# Side-chain swaps in a nanobody against a SinR family protein

Target, a SinR family protein or one domain of it: MAVYSISYDLNKEGQNYKDLIAEIKSFNGYCKVMDSYWFVSSNNDAQIVYSKLAKHIDKNDRLLVMQTSSNRQGWLDKDVWEWLNKHEIKSVV

Starting nanobody (VHH, 115 residues): QLQLVESGGGLVQAGGSMRLSCAASRNIDDYLMGWHRQAPGKQRELVAKITDVATNYADSVKGRFTISRDNTKNTVYLQMNSLKVEDTAVYYCAAEELDGLRLYWGQGTQVTVSS

Modelled complex:
């Protein structure tokens, strides 16, 4: 199980945004970090994670899926860090 | 305040089938709906979850259980087939806001699978 960061930039709101959030919350684990930035956990690789989310965006939108690592730093709510620690798997060398 | 009421539990023989229902007091369109279960002496675990766009199942129930929803009735279902003794648990309906973090639970319904 790997952790992916999900970031997006949507040009329109409404049903596409709702469907994107609903897809994010369908993963094994999810954590909202910022308004347009989430973590998800999945057994799939980044390409499959991306393809599930890409169904809900159009060509004017931006979407990035990137696997996380333990080499990270930030200023976030404590429960975001707790979520990462709980869902962190052996992705570090 | 969202209220969730489970029904349909009971006693069933191994290999049998059972359907659970979860009636919500409000519209469920904006919720992640799910079923969890807790066996005696074990931690509560996710069984299945559903939104308008996707479903997800625990590995232990894939191919045997099906989650579905009827938004016009504000109801979520769990169809359980090929039941095993290890499926014995209290089954809880859960709802989480899509746009938010609030999580609501039902009171649970007992499912007992006899050999």
């Amino acid at each position: 199980m790997a952790v992916y960061s999900i970031s997006y930039d949507l040009n329109k709101e409404g049903q596409n945004y709702k469907d994107l959030i609903a897809e994010i919350k369908s993963f094994n684990g999810y954590c909202k970090v910022m308004d347009s930035y989430w973590f998800v956990s999945s057994n799939n690789d980044a390409q499959i994670v991306y393809s599930k989310l890409a169904k809900h965006i159009d060509k004017n939108d931006r979407l990035l899926v990137m696997q996380t690592s333990s080499n990270r730093q930030g200023w976030l709510d404590k429960d975001v860090w707790e979520w990462l620690n709980k869902h962190e798997i052996k992705s570090v060398v | 305040q969202l209220q969730l009421v489970e029904s349909g539990g009971g006693l069933v023989q191994a290999g049998g089938s059972m359907r659970l229902s979860c009636a919500a007091s409000r519209n469920i369109d904006d919720y992640l709906m799910g079923w969890h279960r807790q066996a005696p002496g074990k931690q509560r675990e996710l069984v299945a979850k559903i939104t308008d766009v996707a479903t997800n199942y625990a590995d232990s129930v894939k191919g045997r259980f099906t989650i579905s929803r009827d938004n016009t009735k504000n109801t979520v279902y769990l169809q359980m087939n090929s039941l095993k003794v290890e499926d014995t648990a209290v089954y809880y309906c859960a709802a989480e806001e899509l746009d938010g973090l609030r999580l609501y639970w039902g009171q649970g319904t007992q499912v007992t699978v006899s050999s």

The site centred on a target helix carrying Lys18, Asp19, Ile21, Ala22, Glu23, Lys25 and Ser26. It extended through the loop residue Phe27 to the strand residues Asn28, Tyr30, Lys32 and Trp38, and also took in His56 from another helix. Numbering is sequential along each chain and follows no antibody scheme.

All structures and outcomes here were computed predictions about the interface, and none was measured. Each mutant was built on and compared with the reference, the best design up to that point, which at first was the starting nanobody.

## Along the target helix and beside Tyr30

The first mutant carried V53N in CDR2, where the binder's Val53 had rested against the target's Asp19, Ala22, Glu23 and His56. Given this swap, the model expected greatly diminished binding. It could not place the mutant on the target with confidence. Asparagine is close to valine in size, so the likely cost was putting a polar amide where a nonpolar group had covered Ala22 and the carbon atoms of its neighbours.

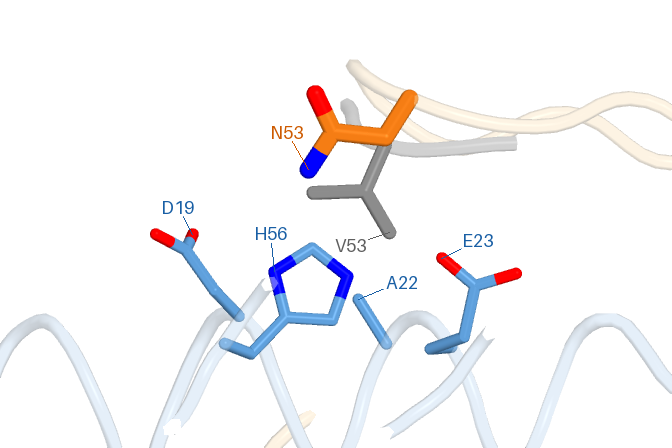
V53N is shown with the old side chain in gray, the new one in orange, and target Asp19, Ala22, Glu23 and His56 in blue. Throughout, dashed lines are the polar contacts of just the one model drawn; the text follows the consensus of the predictions, so the two can differ.

In CDR3, L98G removed a side chain that lay on the target's Lys18 and Ala22, at a residue whose backbone hydrogen-bonded to Lys25. Swapping in glycine was predicted to leave a much weaker binder. No reliable pose emerged. Glycine probably both gave up the packing and loosened the backbone that met Lys25.

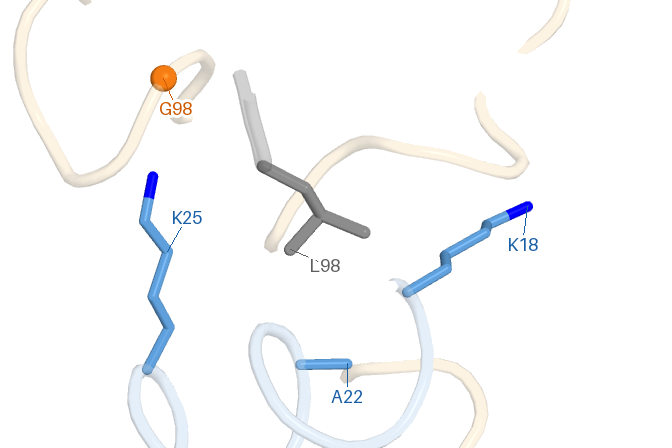
L98G, laid onto the earlier design's pose, is shown with target Lys18, Ala22 and Lys25.

D29T/E96D changed two loops at once. The backbone of Asp29 in CDR1 had hydrogen-bonded to target Lys18, while Glu96 in CDR3 formed a salt bridge with target Lys25 and both leaned on and hydrogen-bonded to Tyr30. Modelled binding under this pair was severely impaired, and the docking was uncertain. Aspartate keeps the charge but is one methylene shorter and may have failed to reach its partners, although the two swaps were not separated.

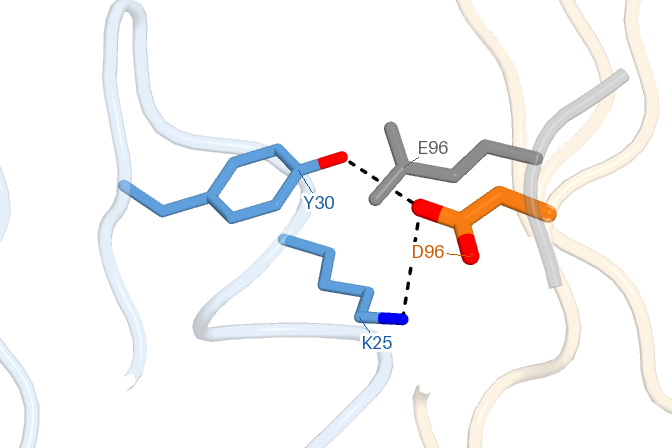
E96D is shown beside target Lys25 and Tyr30.

A54E/L98D introduced two carboxylates. Ala54 in CDR2 had only grazed the target's Glu23 and Ser26, whereas the binder's Leu98 covered Lys18 and Ala22. For this mutant, predicted association was strongly disfavored relative to the reference, with no dependable complex to inspect. Aspartate was probably a poor substitute for leucine's nonpolar surface, and the new glutamate may have been repelled by Glu23. Either could account for the result.

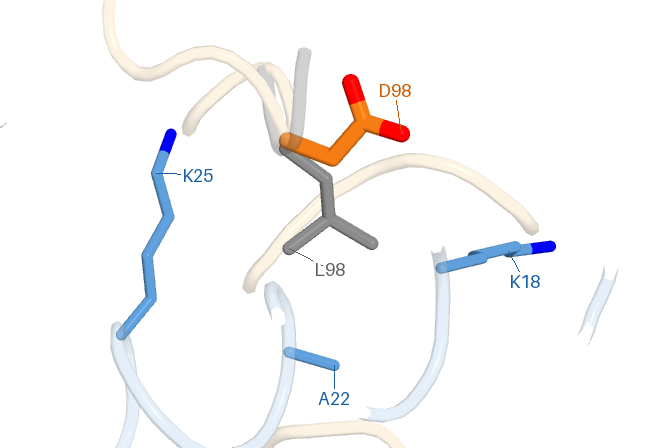
L98D, superposed on the earlier design's pose, appears with target Lys18, Ala22 and Lys25.

L32G/E96W altered both binder residues that lay against target Tyr30: Leu32 in CDR1, and Glu96 with its salt bridge to Lys25. With these swaps in place, the model had the target engaged far worse than by the reference. It found no convincing arrangement of the two chains. Lost leucine packing, a lost charge pair and the bulk of an indole were all plausible causes.

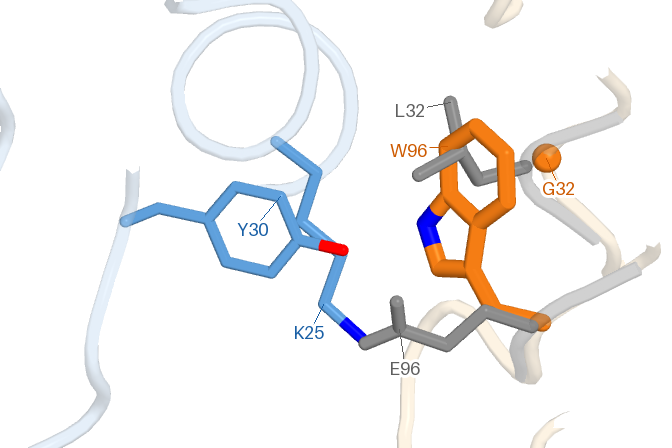
L32G/E96W is shown with target Lys25 and Tyr30.

## The CDR3 backbone and the CDR2 edge

E97P replaced a CDR3 residue whose only contact was a backbone hydrogen bond to target Lys25. Carrying proline, the nanobody was predicted to bind better than the reference, and this mutant became the new reference. Pro97 kept the same hydrogen bond and added no contact. Proline restricts the backbone while leaving its carbonyl free to accept a bond, so it may have steadied the loop in a suitable shape.

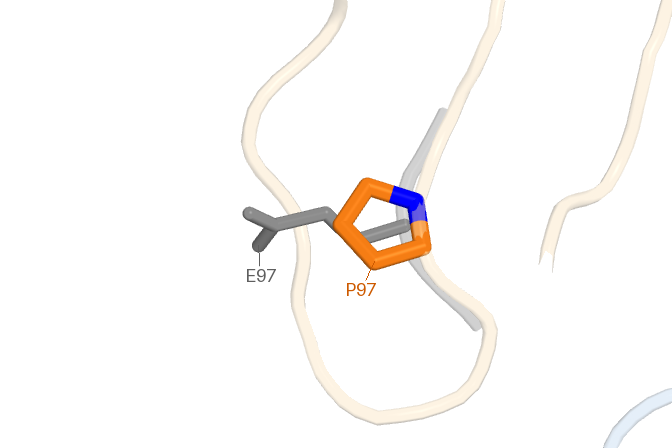
E97P is shown with no target residue near enough to draw.

D52N neutralized a CDR2 aspartate that had no lasting contact with the target. Given this swap, the model expected improved binding, and D52N joined E97P in the reference. Asn52 made no consistent contact either, so the contacts did not explain the gain. Removing a negative charge from the loop facing the target's Asp19 and Glu23 was one possible reason.

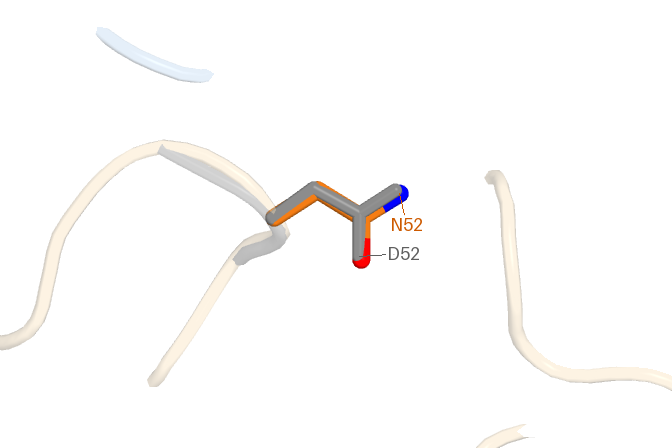
D52N is shown without any target residue in drawing range.

N56D made the opposite chemical change further along CDR2. The binder's Asn56 had hydrogen-bonded to the backbone of target Ser26 and to Asn28. Swapping in aspartate left a far weaker binder in the prediction. Asp56 merely brushed Ser26, Phe27 and Asn28, with both bonds gone. An amide can donate a hydrogen bond to a backbone carbonyl and a carboxylate cannot, which probably explained the loss.

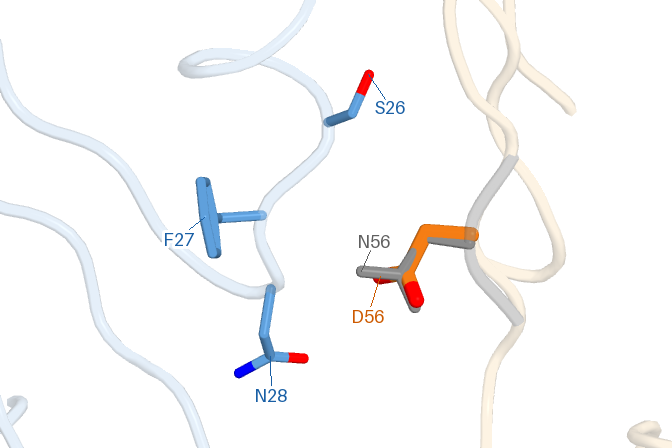
N56D is shown next to target Ser26, Phe27 and Asn28.

L98E revisited the CDR3 leucine, which in this reference sat on target Ala22 and kept its backbone bond to Lys25. Computed binding under L98E was badly impaired, and the binder's position was unresolved. Glutamate might have seemed a good partner for the target's nearby Lys18 and Lys25, but nonpolar contact with the helix apparently mattered more than complementary charge.

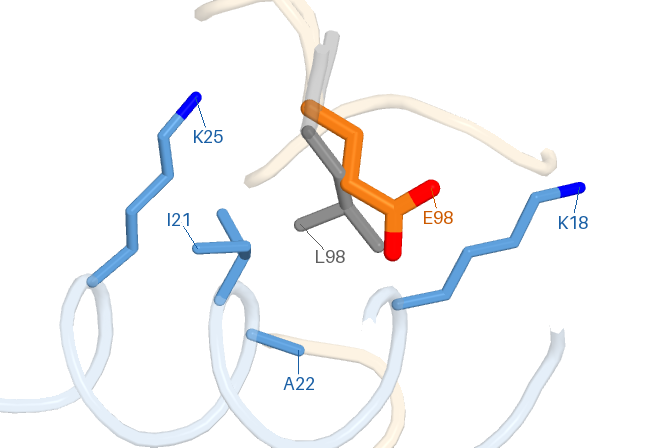
L98E is shown among target Lys18, Ile21, Ala22 and Lys25.

D30Y/N56Q replaced Asp30 in CDR1, which lay against target Lys18 in a salt bridge, and lengthened the CDR2 amide that bonded to Ser26 and Asn28. For this mutant, modelled association was heavily disfavored relative to the reference. The binder's new Tyr30 still touched Lys18 and hydrogen-bonded to target Gln15, but the salt bridge was gone. Gln56 held Asn28 and lost the Ser26 backbone. Each swap thus gave up a polar interaction, and either may have been responsible.

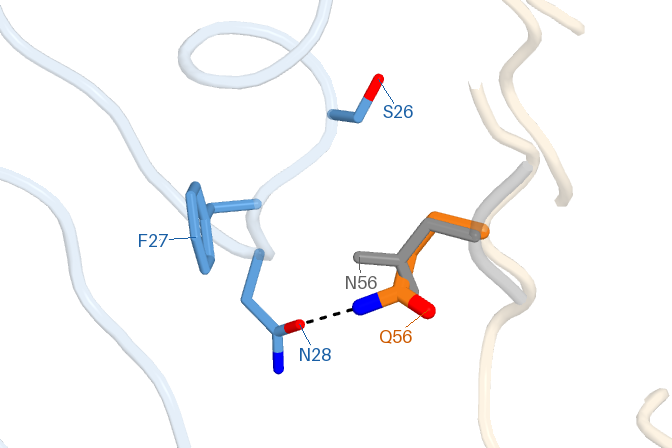
N56Q is shown with target Ser26, Phe27 and Asn28.

L98F put an aromatic ring where the binder's leucine met target Ala22. With phenylalanine in place, the target was predicted to be engaged much worse than by the reference. The model gave no trustworthy pose. Taken with the glycine and acidic mutants, this suggested that position 98 needed leucine's size and shape as well as its hydrophobicity.

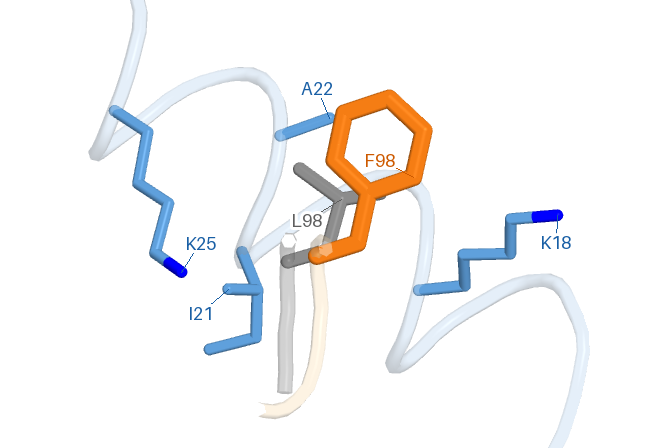
L98F appears with target Lys18, Ile21, Ala22 and Lys25.

T55S removed a methyl group from Thr55, a CDR2 residue with no persistent target contact. Carrying serine, the nanobody was expected to bind about like the reference, and the swap was not kept. Ser55 also stayed clear of the target. The neighbouring Asn56 lost its hydrogen bond to target Asn28 at no evident cost, hinting that its bond to the Ser26 backbone was the more valuable one.

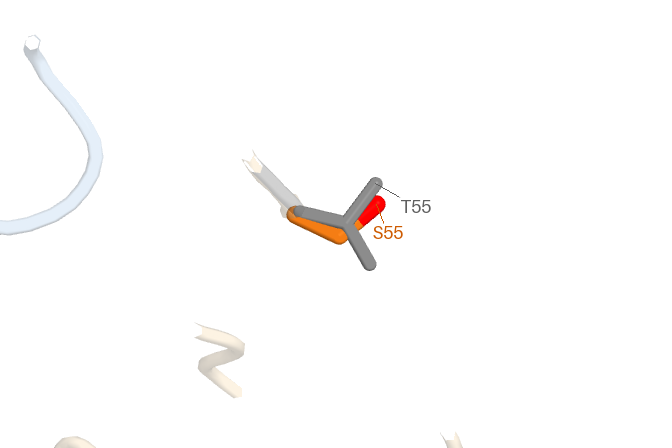
T55S is shown with no target residue close enough to include.

K49Q/A54L changed two CDR2 positions. Lys49 had hydrogen-bonded to the backbone of the target's Lys25 and Phe27 and lain across Ser26, while Ala54 lightly touched Glu23 and Ser26. Given both swaps, the model expected sharply diminished binding, and it could not settle on a complex. Lysine's ammonium group suits the exposed carbonyls at the end of a helix, and a shorter, neutral glutamine may not have replaced it. Crowding by Leu54 could also have contributed.

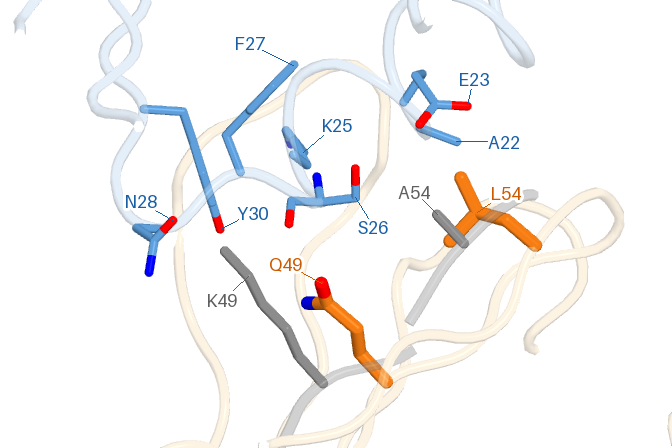
K49Q/A54L is shown with target Ala22, Glu23, Lys25, Ser26, Phe27, Asn28 and Tyr30.

## The strand face and the patch around target Ala22

L101F/L103A changed two CDR3 leucines. Leu101 had only skimmed target Lys25, and Leu103 had no regular contact. Swapping in this pair was predicted to give a stronger binder, and both changes entered the reference. Phe101 lay against the target's Lys25, Tyr30, Lys32 and Trp38, while Ala103 remained out of contact. Aromatic rings and the aliphatic stems of lysines make good surroundings for a phenyl group, although this mutant alone could not apportion the gain.

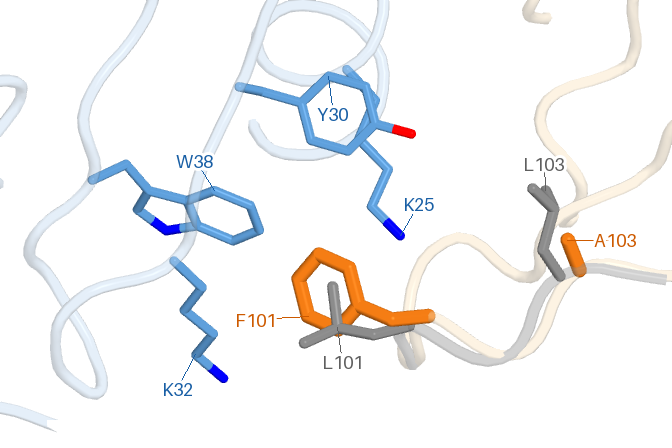
L101F/L103A is shown with target Lys25, Tyr30, Lys32 and Trp38.

V53W greatly enlarged the CDR2 valine that sat among the target's Asp19, Ala22, Glu23 and His56. Predicted binding under V53W was severely impaired. Trp53 touched Asp19 and His56 and gained a hydrogen bond to Asp19, but it lost Ala22 and Glu23. The binder's Thr51 also lost a hydrogen bond to target Ser26. The indole was probably too large to let the loop seat closely on the helix.

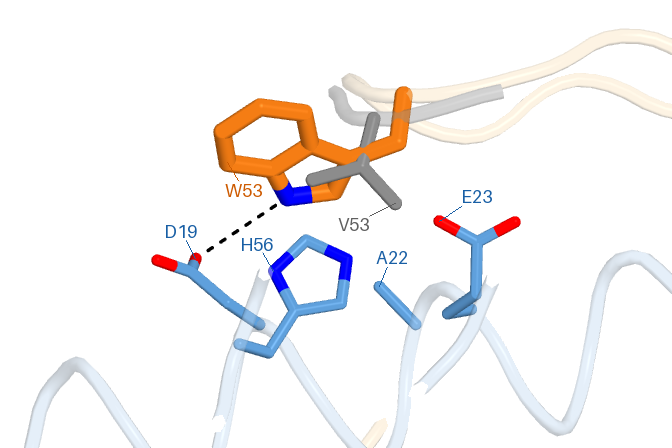
V53W is shown against target Asp19, Ala22, Glu23 and His56.

T55S was then made in the reference containing Phe101, where the binder's Thr55 still had no stable partner on the target. For this mutant, computed association was roughly on par with the reference, so threonine stayed. Ser55 again formed no lasting contact, consistent with a methyl group that mattered little to the interface.

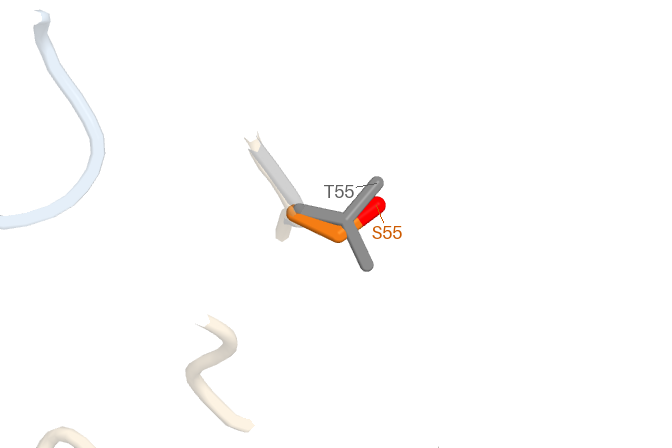
T55S appears with no target residue within drawing distance.

F101I exchanged the CDR3 ring lying on the target's Lys25, Tyr30, Lys32 and Trp38 for a branched aliphatic side chain. With isoleucine in place, the model had the target engaged worse than by the reference. Ile101 maintained none of those contacts. Because Ala103 was unchanged, this comparison isolated a contribution from phenylalanine, whose longer, flat side chain seemed to reach a surface that neither leucine nor isoleucine could cover.

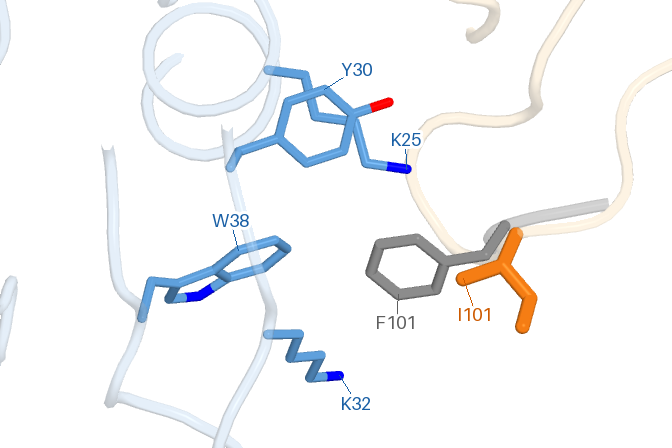
F101I is shown with target Lys25, Tyr30, Lys32 and Trp38.

V53H placed an imidazole where the binder's valine contacted target Asp19, Ala22, Glu23 and His56. Carrying histidine, the nanobody was predicted to bind far worse than the reference. Like tryptophan, His53 hydrogen-bonded to Asp19 and touched Asp19 and His56 while giving up Ala22 and Glu23. The bond from binder Thr51 to target Ser26 disappeared again. A new polar contact apparently did not repay the loss of a close fit.

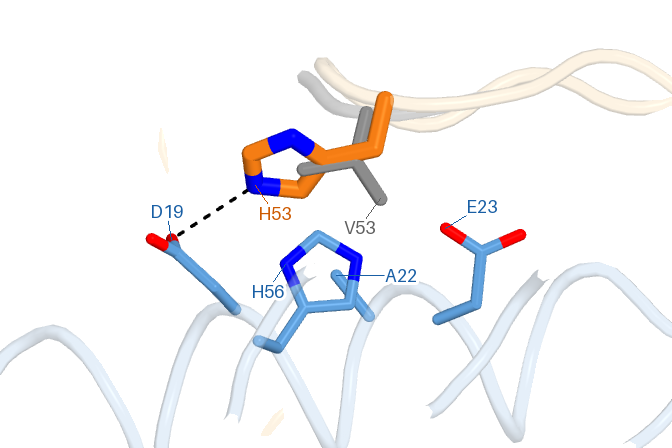
V53H appears beside target Asp19, Ala22, Glu23 and His56.

V53A trimmed the same valine, removing the branches it presented to the patch formed by target Asp19, Ala22, Glu23 and His56. Given alanine, the model expected diminished binding, though the drop was smaller than for the other swaps at this position. Ala53 kept Ala22 and Glu23 but no longer reached Asp19 or His56, and binder Thr51 gained a hydrogen bond to the Ala22 backbone. A small nonpolar residue seemed to let the loop seat while leaving the patch underfilled.

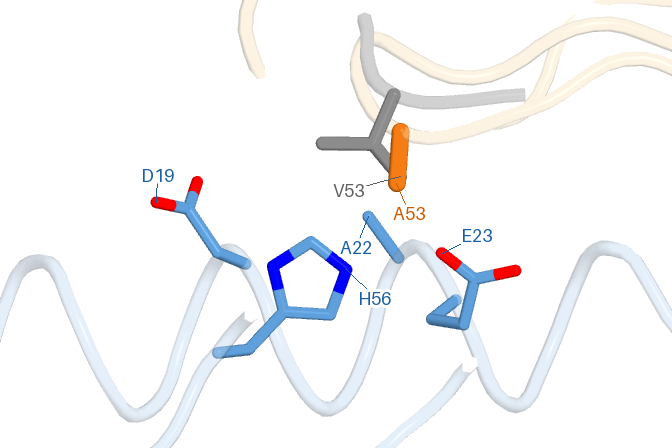
V53A is shown with target Asp19, Ala22, Glu23 and His56.

## The whole interface

The best design of the series carried D52N/E97P/L101F/L103A. Its predicted binding was far better than that of the starting nanobody, and its interface was modelled with confidence.

Its sequence: QLQLVESGGGLVQAGGSMRLSCAASRNIDDYLMGWHRQAPGKQRELVAKITNVATNYADSVKGRFTISRDNTKNTVYLQMNSLKVEDTAVYYCAAEPLDGFRAYWGQGTQVTVSS

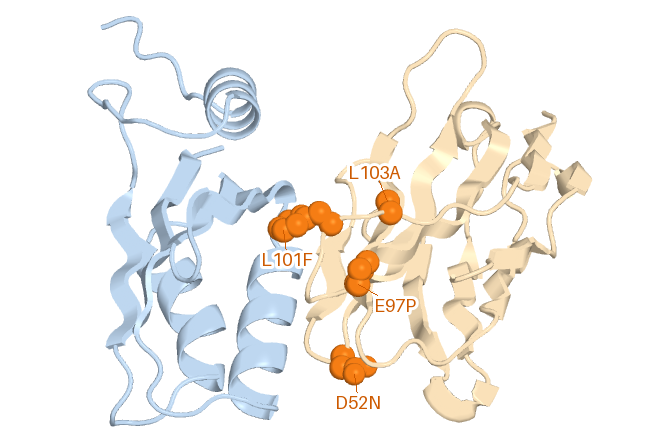
The whole final complex is shown with the target in pale blue, the binder in pale orange, and side chains that differ from the start as orange spheres.

On the target helix, the predictions favored closely fitted aliphatic side chains around Ala22, namely valine at binder position 53 and leucine at 98. On the strand face they favored an aromatic ring at 101, lying against the target's Lys25, Tyr30, Lys32 and Trp38.

The favored polar contacts centred on target Lys25, which was held by binder Glu96 and the backbone of residues 97, 98 and 100, with proline preferred to glutamate at 97. The end of the helix suited hydrogen-bond donors, supplied by binder Lys49 and Asn56, with Thr51 bonding to Ser26. In CDR1, Asp30 paired with target Lys18 and Leu32 covered target Tyr30. The evidence for binder positions 30, 32, 49 and 96 came only from double swaps and was therefore less specific. Away from direct contact, asparagine was preferred to aspartate at 52, and threonine and serine were about equal at 55.

The predictions argued against shrinking Val53 or Leu98, replacing either with a ring or a polar group, putting a carboxylate at 56, or trading the ring at 101 for a branched aliphatic side chain. Although the site was rich in charged residues, the model favored keeping a close nonpolar fit at 53 and 98 over offering those charges a new partner.